Biochemist: How does a binder grip a surface where exposed hydrophobic side chains lie among many carboxylates, which are costly to strip of water? That is the problem at this site on cell division protein SepF, from unclassified Candidatus Altiarchaeales.

The target is: MGVLDIFSGGKPGREEEIDINEFLEGISHVDEDTAKAWVEVMKLERAEDVDSITSKLEANNIVVIDISPMLKNKEGIKKSVMELKKVCLEIDGDIGRVSSHQIIAVPEGMRVRKS

The starting minibinder, 81 residues long, is: SPTTIFIERKQKQLKELIREYQSGKITVKELLAELAGHLKEIRGEIREVEDKNPELYRQAKELGRQYRKVNTKPYRIHAAQ

Predicted complex (target, then binder):
């Protein structure tokens, strides 16, 4: 299939189905970036930060989360971590404890393992 | 079912968003903002069907995966610059 075949269906009066995979391939060459994803280091300071963490996970990033700013708000931490666990389940990622004050959330295709 | 209608609608919306971006009608920043809103709705639907219908649950998660693929490709790099 040549370039002309790709555009032959753009005539008026017809909507062409978009091949999402082909679209993504056509754009990836434009942006030469060797990094596949980021490891984001973030703090959990308030409940709203869960939305920011979720956004990073949905962009295929790992997030290391320092919960020390909320240590005096144990119910807030519990609610935020439970919400992050639900998000990780929904995107087929994972979440786990790194240390007493740090947790890690990972996107699709990754799991947190204790060794 | 309501979830089937939801999934079909979201699939059409994704294709239209891509078309709008390809034609220059929306910017990459606008595309990413729309994707974030849709992803939130899709997570809600996944939770809604989680214990009700295994096939719809799998389809809703696959829909989310399709959206996240567009959300994680070079568009994110453009928006961050």
């Amino acid at each position: 299939m040549g370039v002309l075949d790709i555009f032959s269906g753009g005539k008026p009066g017809r909507e062409e189905e978009i091949d999402i995979n082909e679209f993504l391939e056509g754009i990836s060459h434009v942006d030469e970036d060797t990094a596949k994803a980021w490891v984001e280091v973030m703090k959990l300071e308030r409940a709203e930060d869960v939305d920011s963490i979720t956004s990073k996970l949905e962009a295929n990033n790992i997030v290391v989360i320092d919960i020390s700013p909320m240590l005096k708000n144990k119910e807030g931490i519990k609610k935020s971590v439970m919400e992050l666990k639900k998000v990780c389940l929904e995107i087929d990622g994972d979440i786990g404890r790194v240390s007493s004050h740090q947790i890690i959330a990972v996107p699709e295709g990754m799991r947190v393992r204790k060794s | 079912s309501p979830t089937t209608i939801f999934i079909e609608r979201k699939q059409k919306q994704l294709k239209e968003l891509i078309r709008e971006y390809q034609s220059g009608k929306i910017t990459v920043k606008e595309l990413l903002a729309e994707l974030a809103g849709h992803l939130k709705e899709i997570r809600g639907e996944i939770r809604e069907v989680e214990d009700k219908n295994p096939e719809l649950y799998r389809q809703a998660k696959e829909l989310g995966r399709q959206y996240r693929k567009v959300n994680t490709k070079p568009y994110r790099i453009h928006a961050a610059q």

Structural biologist: All structures and outcomes here are model predictions, so experiments might show something different. Initially, the binder's second and third helices meet the target around its Glu58, Glu90 and Glu108. Mutated residues always belong to the binder, and their contact partners to the target.

Biochemist: What about arginine 68 to tryptophan, threonine 72 to leucine and lysine 73 to valine?

Structural biologist: On helix 3, Arg68 touches Glu58 and Ile91 and pairs with Glu108, Thr72 meets Ala59 and Asn60, and Lys73 has no regular partner. The mutant comes out far behind in the prediction. It cannot be placed reliably, possibly because the salt bridge is gone.

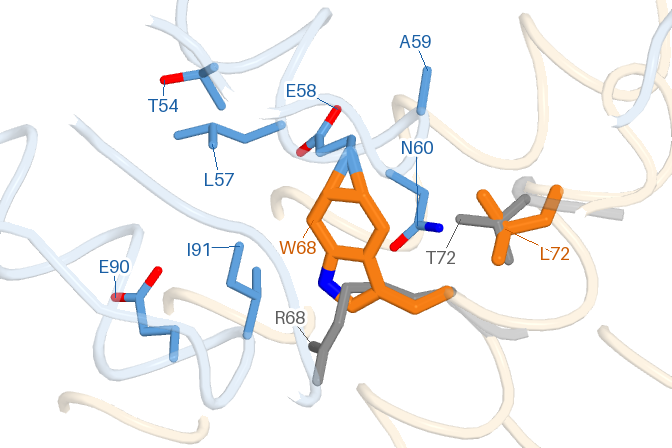
Arginine 68 to tryptophan and threonine 72 to leucine (old gray, new orange), near target Glu58, Ala59 and Ile91 (blue). Only one of the repeated predictions is pictured each time, with dashes for its possible hydrogen bonds; the text counts only contacts that most of the models share.

Biochemist: And lysine 15 to arginine, arginine 47 to glutamate and lysine 61 to arginine?

Structural biologist: Lys15 is free, Arg47 on helix 2 bridges Glu83 and Glu90, and Lys61 on helix 3 pairs with Asp92. These mutations are predicted to be severely damaging. No convincing arrangement emerges; a carboxylate facing two glutamates is the likeliest cause.

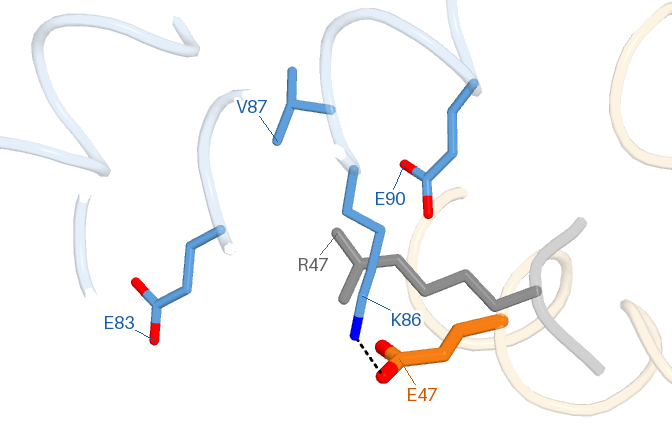
Arginine 47 to glutamate, near target Glu83 and Glu90.

Biochemist: Leucine 39 to glutamate with arginine 65 to glutamine?

Structural biologist: Leu39 on helix 2 rests against Glu58, and Arg65 on helix 3 against Glu108. The pair is predicted to impair binding greatly, so the starting design remains the current lead. Docking becomes uncertain, plausibly because both mutations make the binder more negative beside acidic residues.

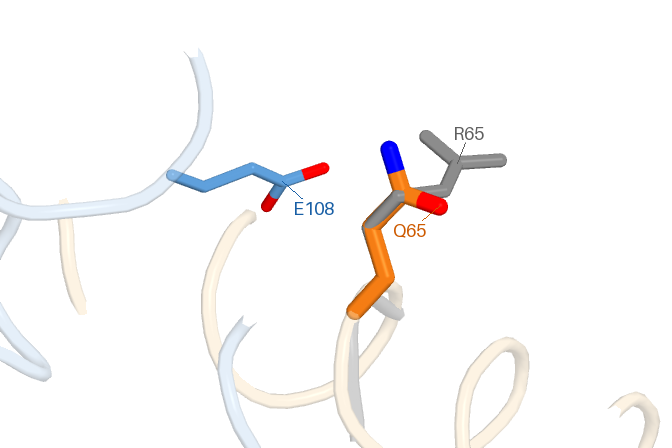
Arginine 65 to glutamine, overlaid on the earlier pose near target Glu108.

Biochemist: How about glutamine 22 to lysine and glutamine 59 to glutamate?

Structural biologist: Neither glutamine, on helices 1 and 3 respectively, has a lasting contact. This mutant comes out ahead in the prediction and becomes the current lead. The binder shifts: Lys22 meets Phe23, and binder Tyr75 hydrogen-bonds to Lys56, while Glu59 stays free. The broader footprint may explain the gain.

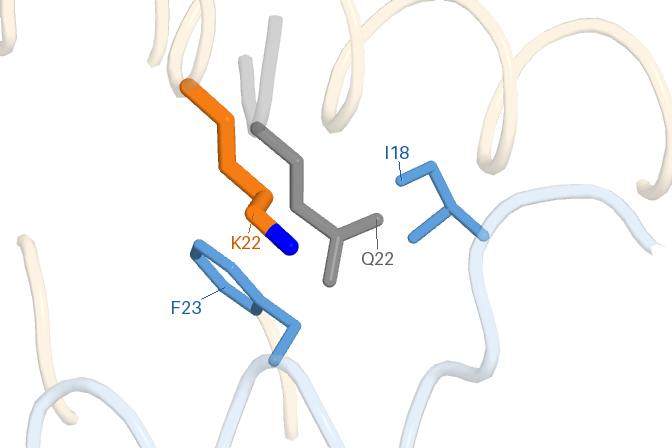
Glutamine 22 to lysine, near target Ile18 and Phe23.

Biochemist: Glutamate 50 to lysine, threonine 72 to alanine and proline 74 to methionine?

Structural biologist: Glu50, in a loop, grazes Leu89; Thr72 touches Ala59, and Pro74 touches Phe23 and Ile27. The set is predicted to improve binding and is kept. Partners stay similar, though Met74 drops Ile27, and helix 1 reaches target Ile18. Alanine and methionine both favor helices, so they may steady helix 3.

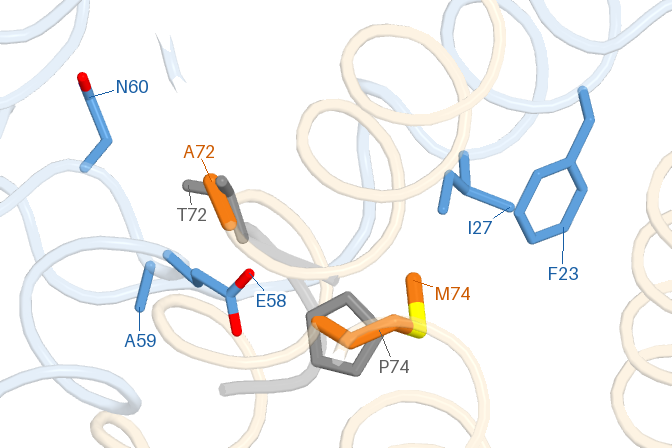
Threonine 72 to alanine and proline 74 to methionine, near target Phe23 and Ala59.

Biochemist: What of lysine 15 to glutamine, lysine 50 to asparagine and arginine 76 to phenylalanine?

Structural biologist: Lys15 touches target Ile18 and Lys50 brushes Leu89. Arg76 pairs with Glu32 and hydrogen-bonds to that loop's backbone. The prediction puts this mutant behind. Gln15 adds a backbone bond, Asn50 disengages, and Phe76 lies against Trp38 without arginine's polar links, which packing apparently cannot replace.

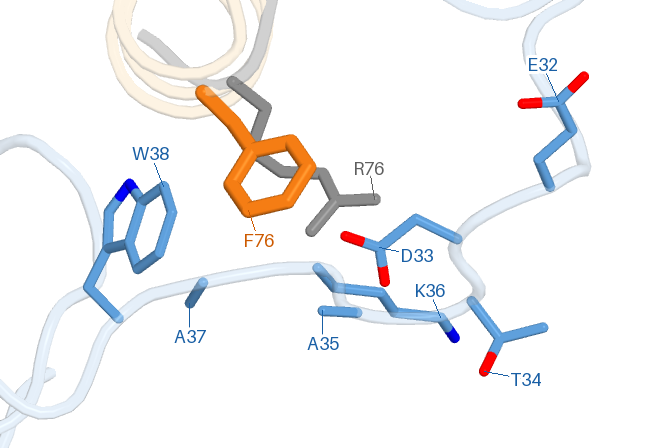
Arginine 76 to phenylalanine, near target Glu32 and Trp38.

Biochemist: Arginine 19 to tyrosine with isoleucine 46 to valine?

Structural biologist: Arg19 on helix 1 touches target Ile18, and Ile46 on helix 2 touches Glu90. The pair is predicted to be tolerated, without displacing the current lead. Tyr19 loses its partner and Val46 keeps Glu90, suggesting the Arg19 contact is dispensable.

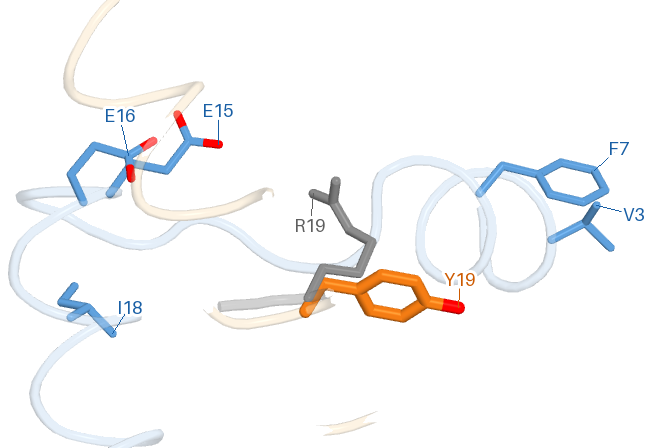
Arginine 19 to tyrosine, near target Glu16 and Ile18.

Biochemist: And arginine 43 to leucine with lysine 73 to tyrosine?

Structural biologist: Arg43 on helix 2 pairs with Glu58 and touches Thr54, Val87 and Glu90; Lys73 now lies across Leu24 and Ile27, pairing with Glu32. The mutant comes out about level in the prediction and is not kept. Both salt bridges vanish, but Leu43 retains Glu90 and Tyr73 both hydrophobic partners. Packing, or new contacts elsewhere, may compensate.

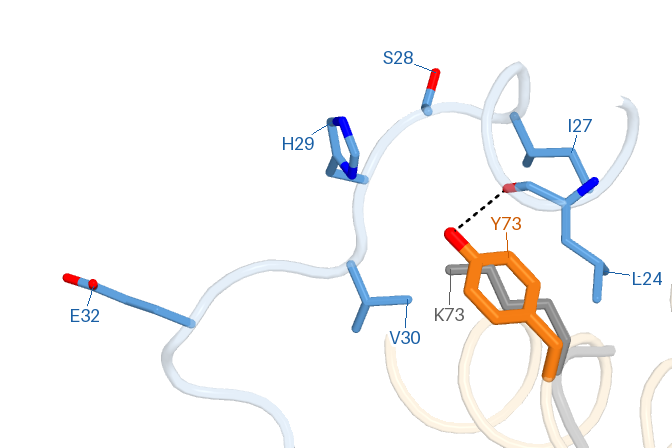
Lysine 73 to tyrosine, near target Leu24, Ile27 and Glu32.

Biochemist: Tyrosine 21 to lysine and lysine 61 to tryptophan?

Structural biologist: Tyr21 on helix 1 leans on Phe23, while Lys61 bonds to Asp92 and the Leu89 backbone. Together they are predicted to impair binding when mutated this way. Lys21 still reaches Phe23, and Trp61 finds Asp92, Glu108 and the Glu90 backbone. The missing aromatic ring at 21 or charge at 61 could be responsible.

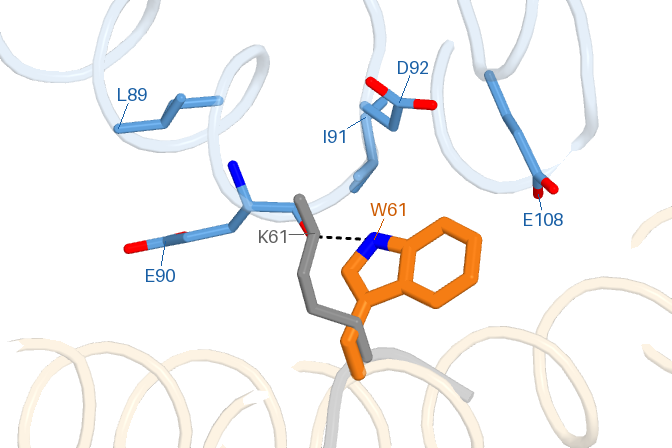
Lysine 61 to tryptophan, near target Glu90 and Asp92.

Biochemist: What about arginine 47 to histidine and arginine 76 to histidine?

Structural biologist: Arg47 pairs with Glu83 and Glu90, and Arg76 with Glu32. This mutant falls behind in the prediction. His47 touches only Lys86; His76 finds backbone bonds to Lys36 and Ala59 but no salt bridge. Histidine is probably too short and too seldom charged to substitute.

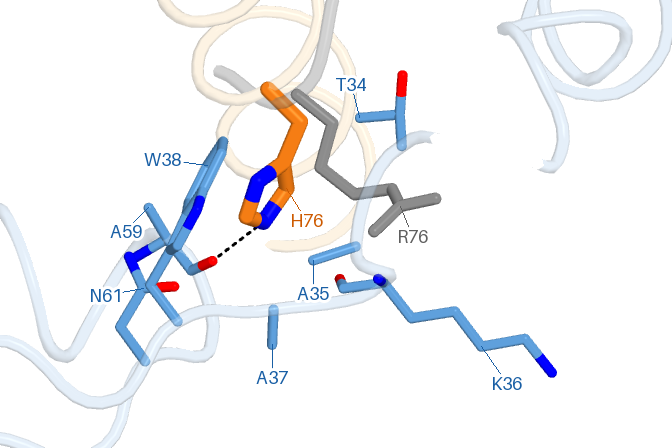
Arginine 76 to histidine, near target Lys36, Trp38 and Ala59.

Biochemist: Arginine 19 to lysine, arginine 68 to alanine and asparagine 71 to histidine?

Structural biologist: Arg19 touches target Ile18, Arg68 links Glu58, Ile91 and Glu108, and Asn71 hydrogen-bonds to the Glu58 backbone. The combination is predicted to be highly damaging. No dependable placement remains. Losing Arg68 is again a suspect, although His71 may contribute.

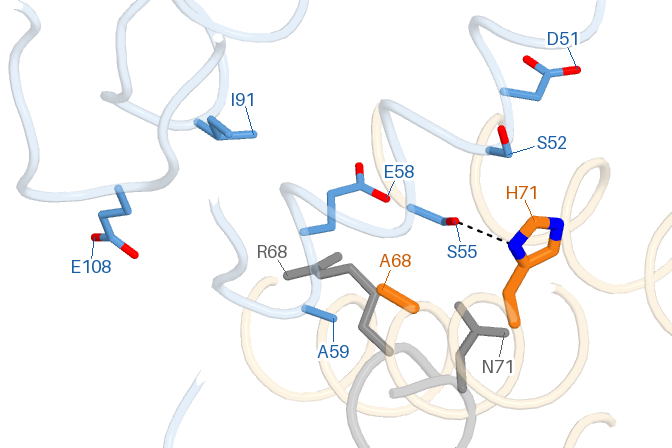
Arginine 68 to alanine and asparagine 71 to histidine, near target Glu58 and Glu108.

Biochemist: How about lysine 50 to glutamate, arginine 68 to valine and lysine 69 to leucine?

Structural biologist: Lys50 skims Leu89, Arg68 holds the same network, and Lys69 rests on Leu24. The result is predicted to be weaker binding. Glu50 and Leu69 only graze their partners, and Val68 keeps just Glu58. The binder can therefore dock without Arg68, but removing positive charge probably costs it.

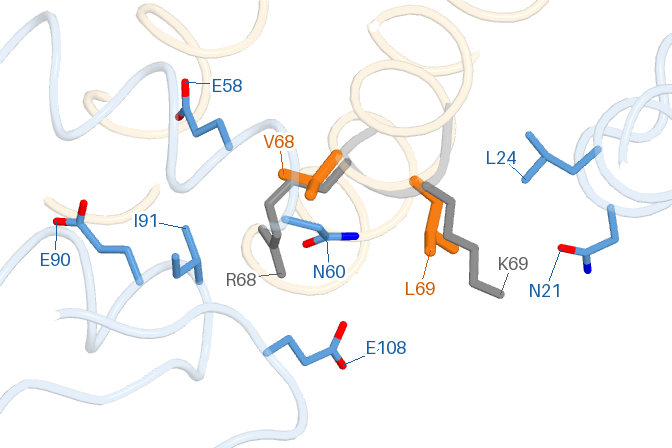
Arginine 68 to valine and lysine 69 to leucine, near target Leu24, Glu58 and Glu108.

Biochemist: Threonine 4 to glutamate, isoleucine 18 to methionine and leucine 39 to alanine?

Structural biologist: On helix 1, Thr4 is free and binder Ile18 touches target Ile18 and Phe23; Leu39 meets Glu58. These mutations are predicted to be advantageous and join the current lead. Glu4 stays free, Ala39 keeps Glu58, and Met18 spans Ile20 and Phe23, while binder Lys15 gains a bridge to Asp19. Flexible methionine may fit this hydrophobic patch better, though its contribution is not isolated.

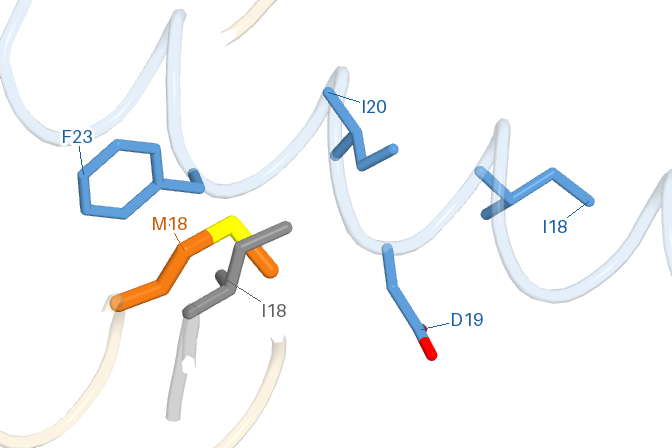
Isoleucine 18 to methionine, near target Ile20 and Phe23.

Biochemist: And glutamate 4 to aspartate, arginine 43 to lysine and lysine 69 to serine?

Structural biologist: Glu4 has no partner, Arg43 bridges Glu58, and Lys69 now engages Glu17, Ile20, Asn21 and Leu24. In the prediction, the mutant comes out behind. Asp4 brushes Lys11, Lys43 switches to Glu83, and Ser69 scarcely reaches Ile20. Serine presumably lacks the length and charge for that network.

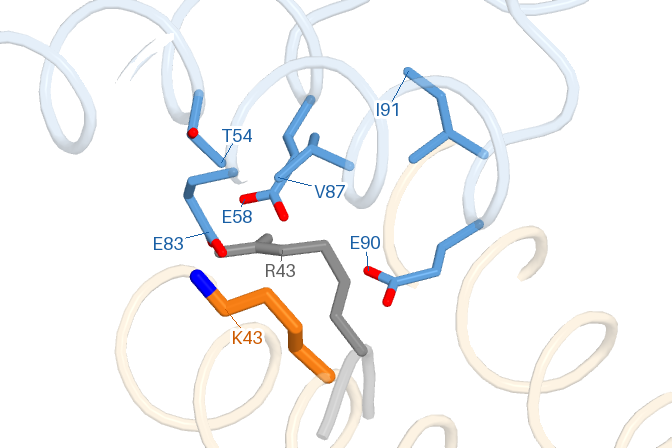
Arginine 43 to lysine, near target Glu58 and Glu83.

Biochemist: Glutamine 11 to lysine with lysine 22 to glutamine?

Structural biologist: Gln11 on helix 1 touches Glu16; Lys22 touches Phe23 and Ile27. The exchange is predicted to be roughly neutral, and the current lead stands. All those contacts persist, suggesting that position 22 need not be charged in this setting.

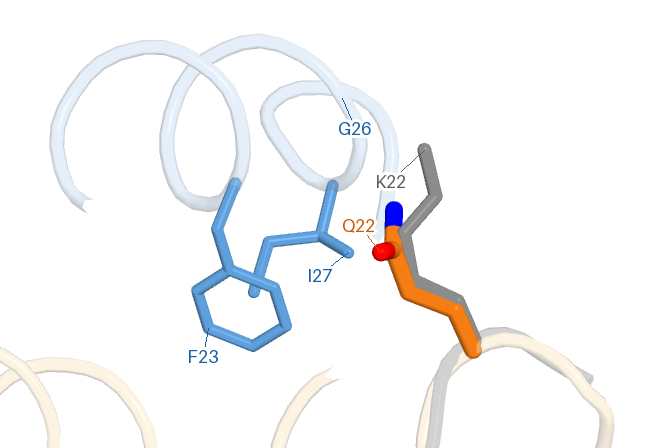
Lysine 22 to glutamine, near target Phe23 and Ile27.

Biochemist: What of arginine 43 to alanine, isoleucine 46 to valine and glutamate 59 to asparagine?

Structural biologist: Arg43 engages Glu58, Val87 and Glu90, Ile46 touches Glu90, and Glu59 is free. This set is predicted to impair binding sharply. Ala43 hardly reaches the target, Val46 keeps its contact, and Asn59 makes none. Since Val46 and Leu43 each appear in tolerated mutants, lost bulk at 43 is a likely cause, though Asn59 could matter.

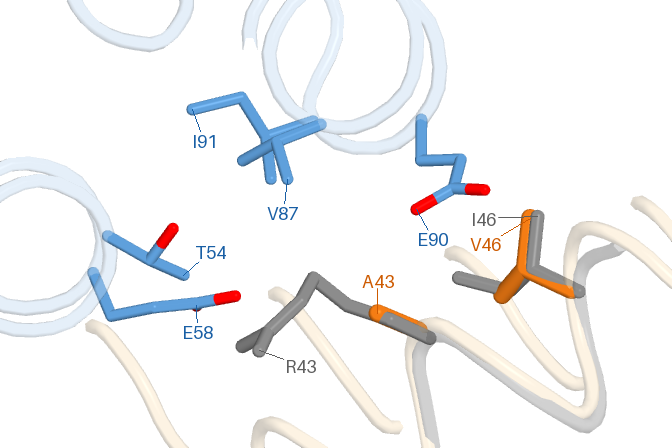
Arginine 43 to alanine and isoleucine 46 to valine, near target Glu58 and Glu90.

Biochemist: Lysine 15 to arginine, tyrosine 21 to tryptophan and lysine 73 to isoleucine?

Structural biologist: Lys15 pairs with Asp19, Tyr21 covers Phe23 and Ile27, and Lys73 meets Leu24, Ile27 and Glu32. The mutations are predicted to be damaging. Arg15 turns to Glu17, Trp21 keeps both partners, and Ile73 loses Glu32. The tolerated Tyr73 mutant also lacks that bridge, so the contacts give no clear explanation.

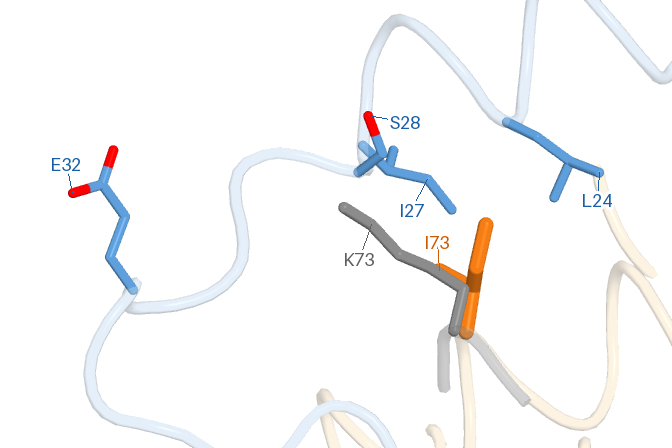
Lysine 73 to isoleucine, near target Leu24, Ile27 and Glu32.

Biochemist: And lysine 69 to isoleucine with asparagine 71 to phenylalanine?

Structural biologist: Lys69 bridges Glu17 and lies along that target helix, while Asn71 sits against Ala59. The prediction leaves this mutant far behind. Its position is unresolved; lost polar bonds at 69 or crowding at 71 could explain that.

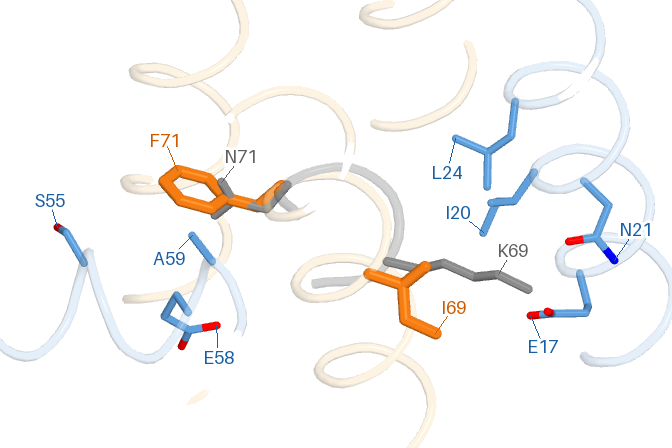
Lysine 69 to isoleucine and asparagine 71 to phenylalanine, overlaid on the earlier pose near target Glu17 and Ala59.

Biochemist: Which design is best overall?

Structural biologist: The current lead, which has acquired Glu4, Met18, Lys22, Ala39, Lys50, Glu59, Ala72 and Met74. It comes out far ahead of the start in the prediction, with a confidently modelled interface.

Its sequence is: SPTEIFIERKQKQLKELMREYKSGKITVKELLAELAGHAKEIRGEIREVKDKNPELYREAKELGRQYRKVNAKMYRIHAAQ

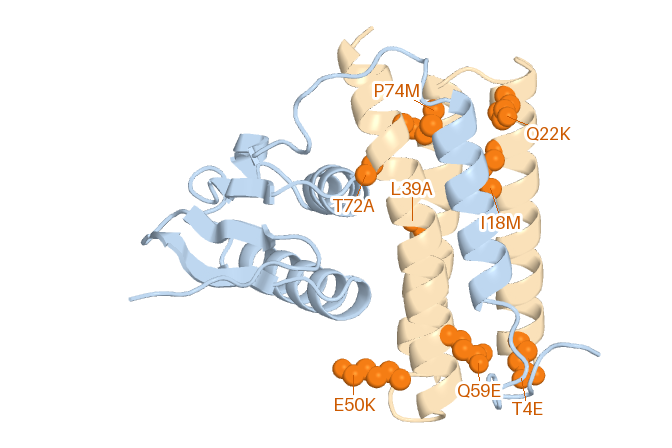
The final complex, with the target pale blue, the binder pale orange and side chains that differ from the start as orange spheres.

Biochemist: So what does this target want from a binder?

Structural biologist: The predictions favor long, positive side chains facing its carboxylates: binder Arg47 at Glu83 and Glu90, Lys61 and Arg65 at Asp92, Arg68 at Glu58 and Glu108, Lys69 at Glu17, and Arg76 at Glu32. They also favor covering target Ile20, Phe23 and Ile27 with flexible or aromatic groups, here binder Met18, Tyr21 and Met74. Binder position 43 seems to need bulk more than charge, while alanine suffices at 39 and 72.

Because the mutations come in groups, these assignments are inferences. On that basis, avoid acids at binder positions 39 and 47, neutral replacements at 47, 61, 68, 69 and 76, a tiny side chain at 43, and rings at 71.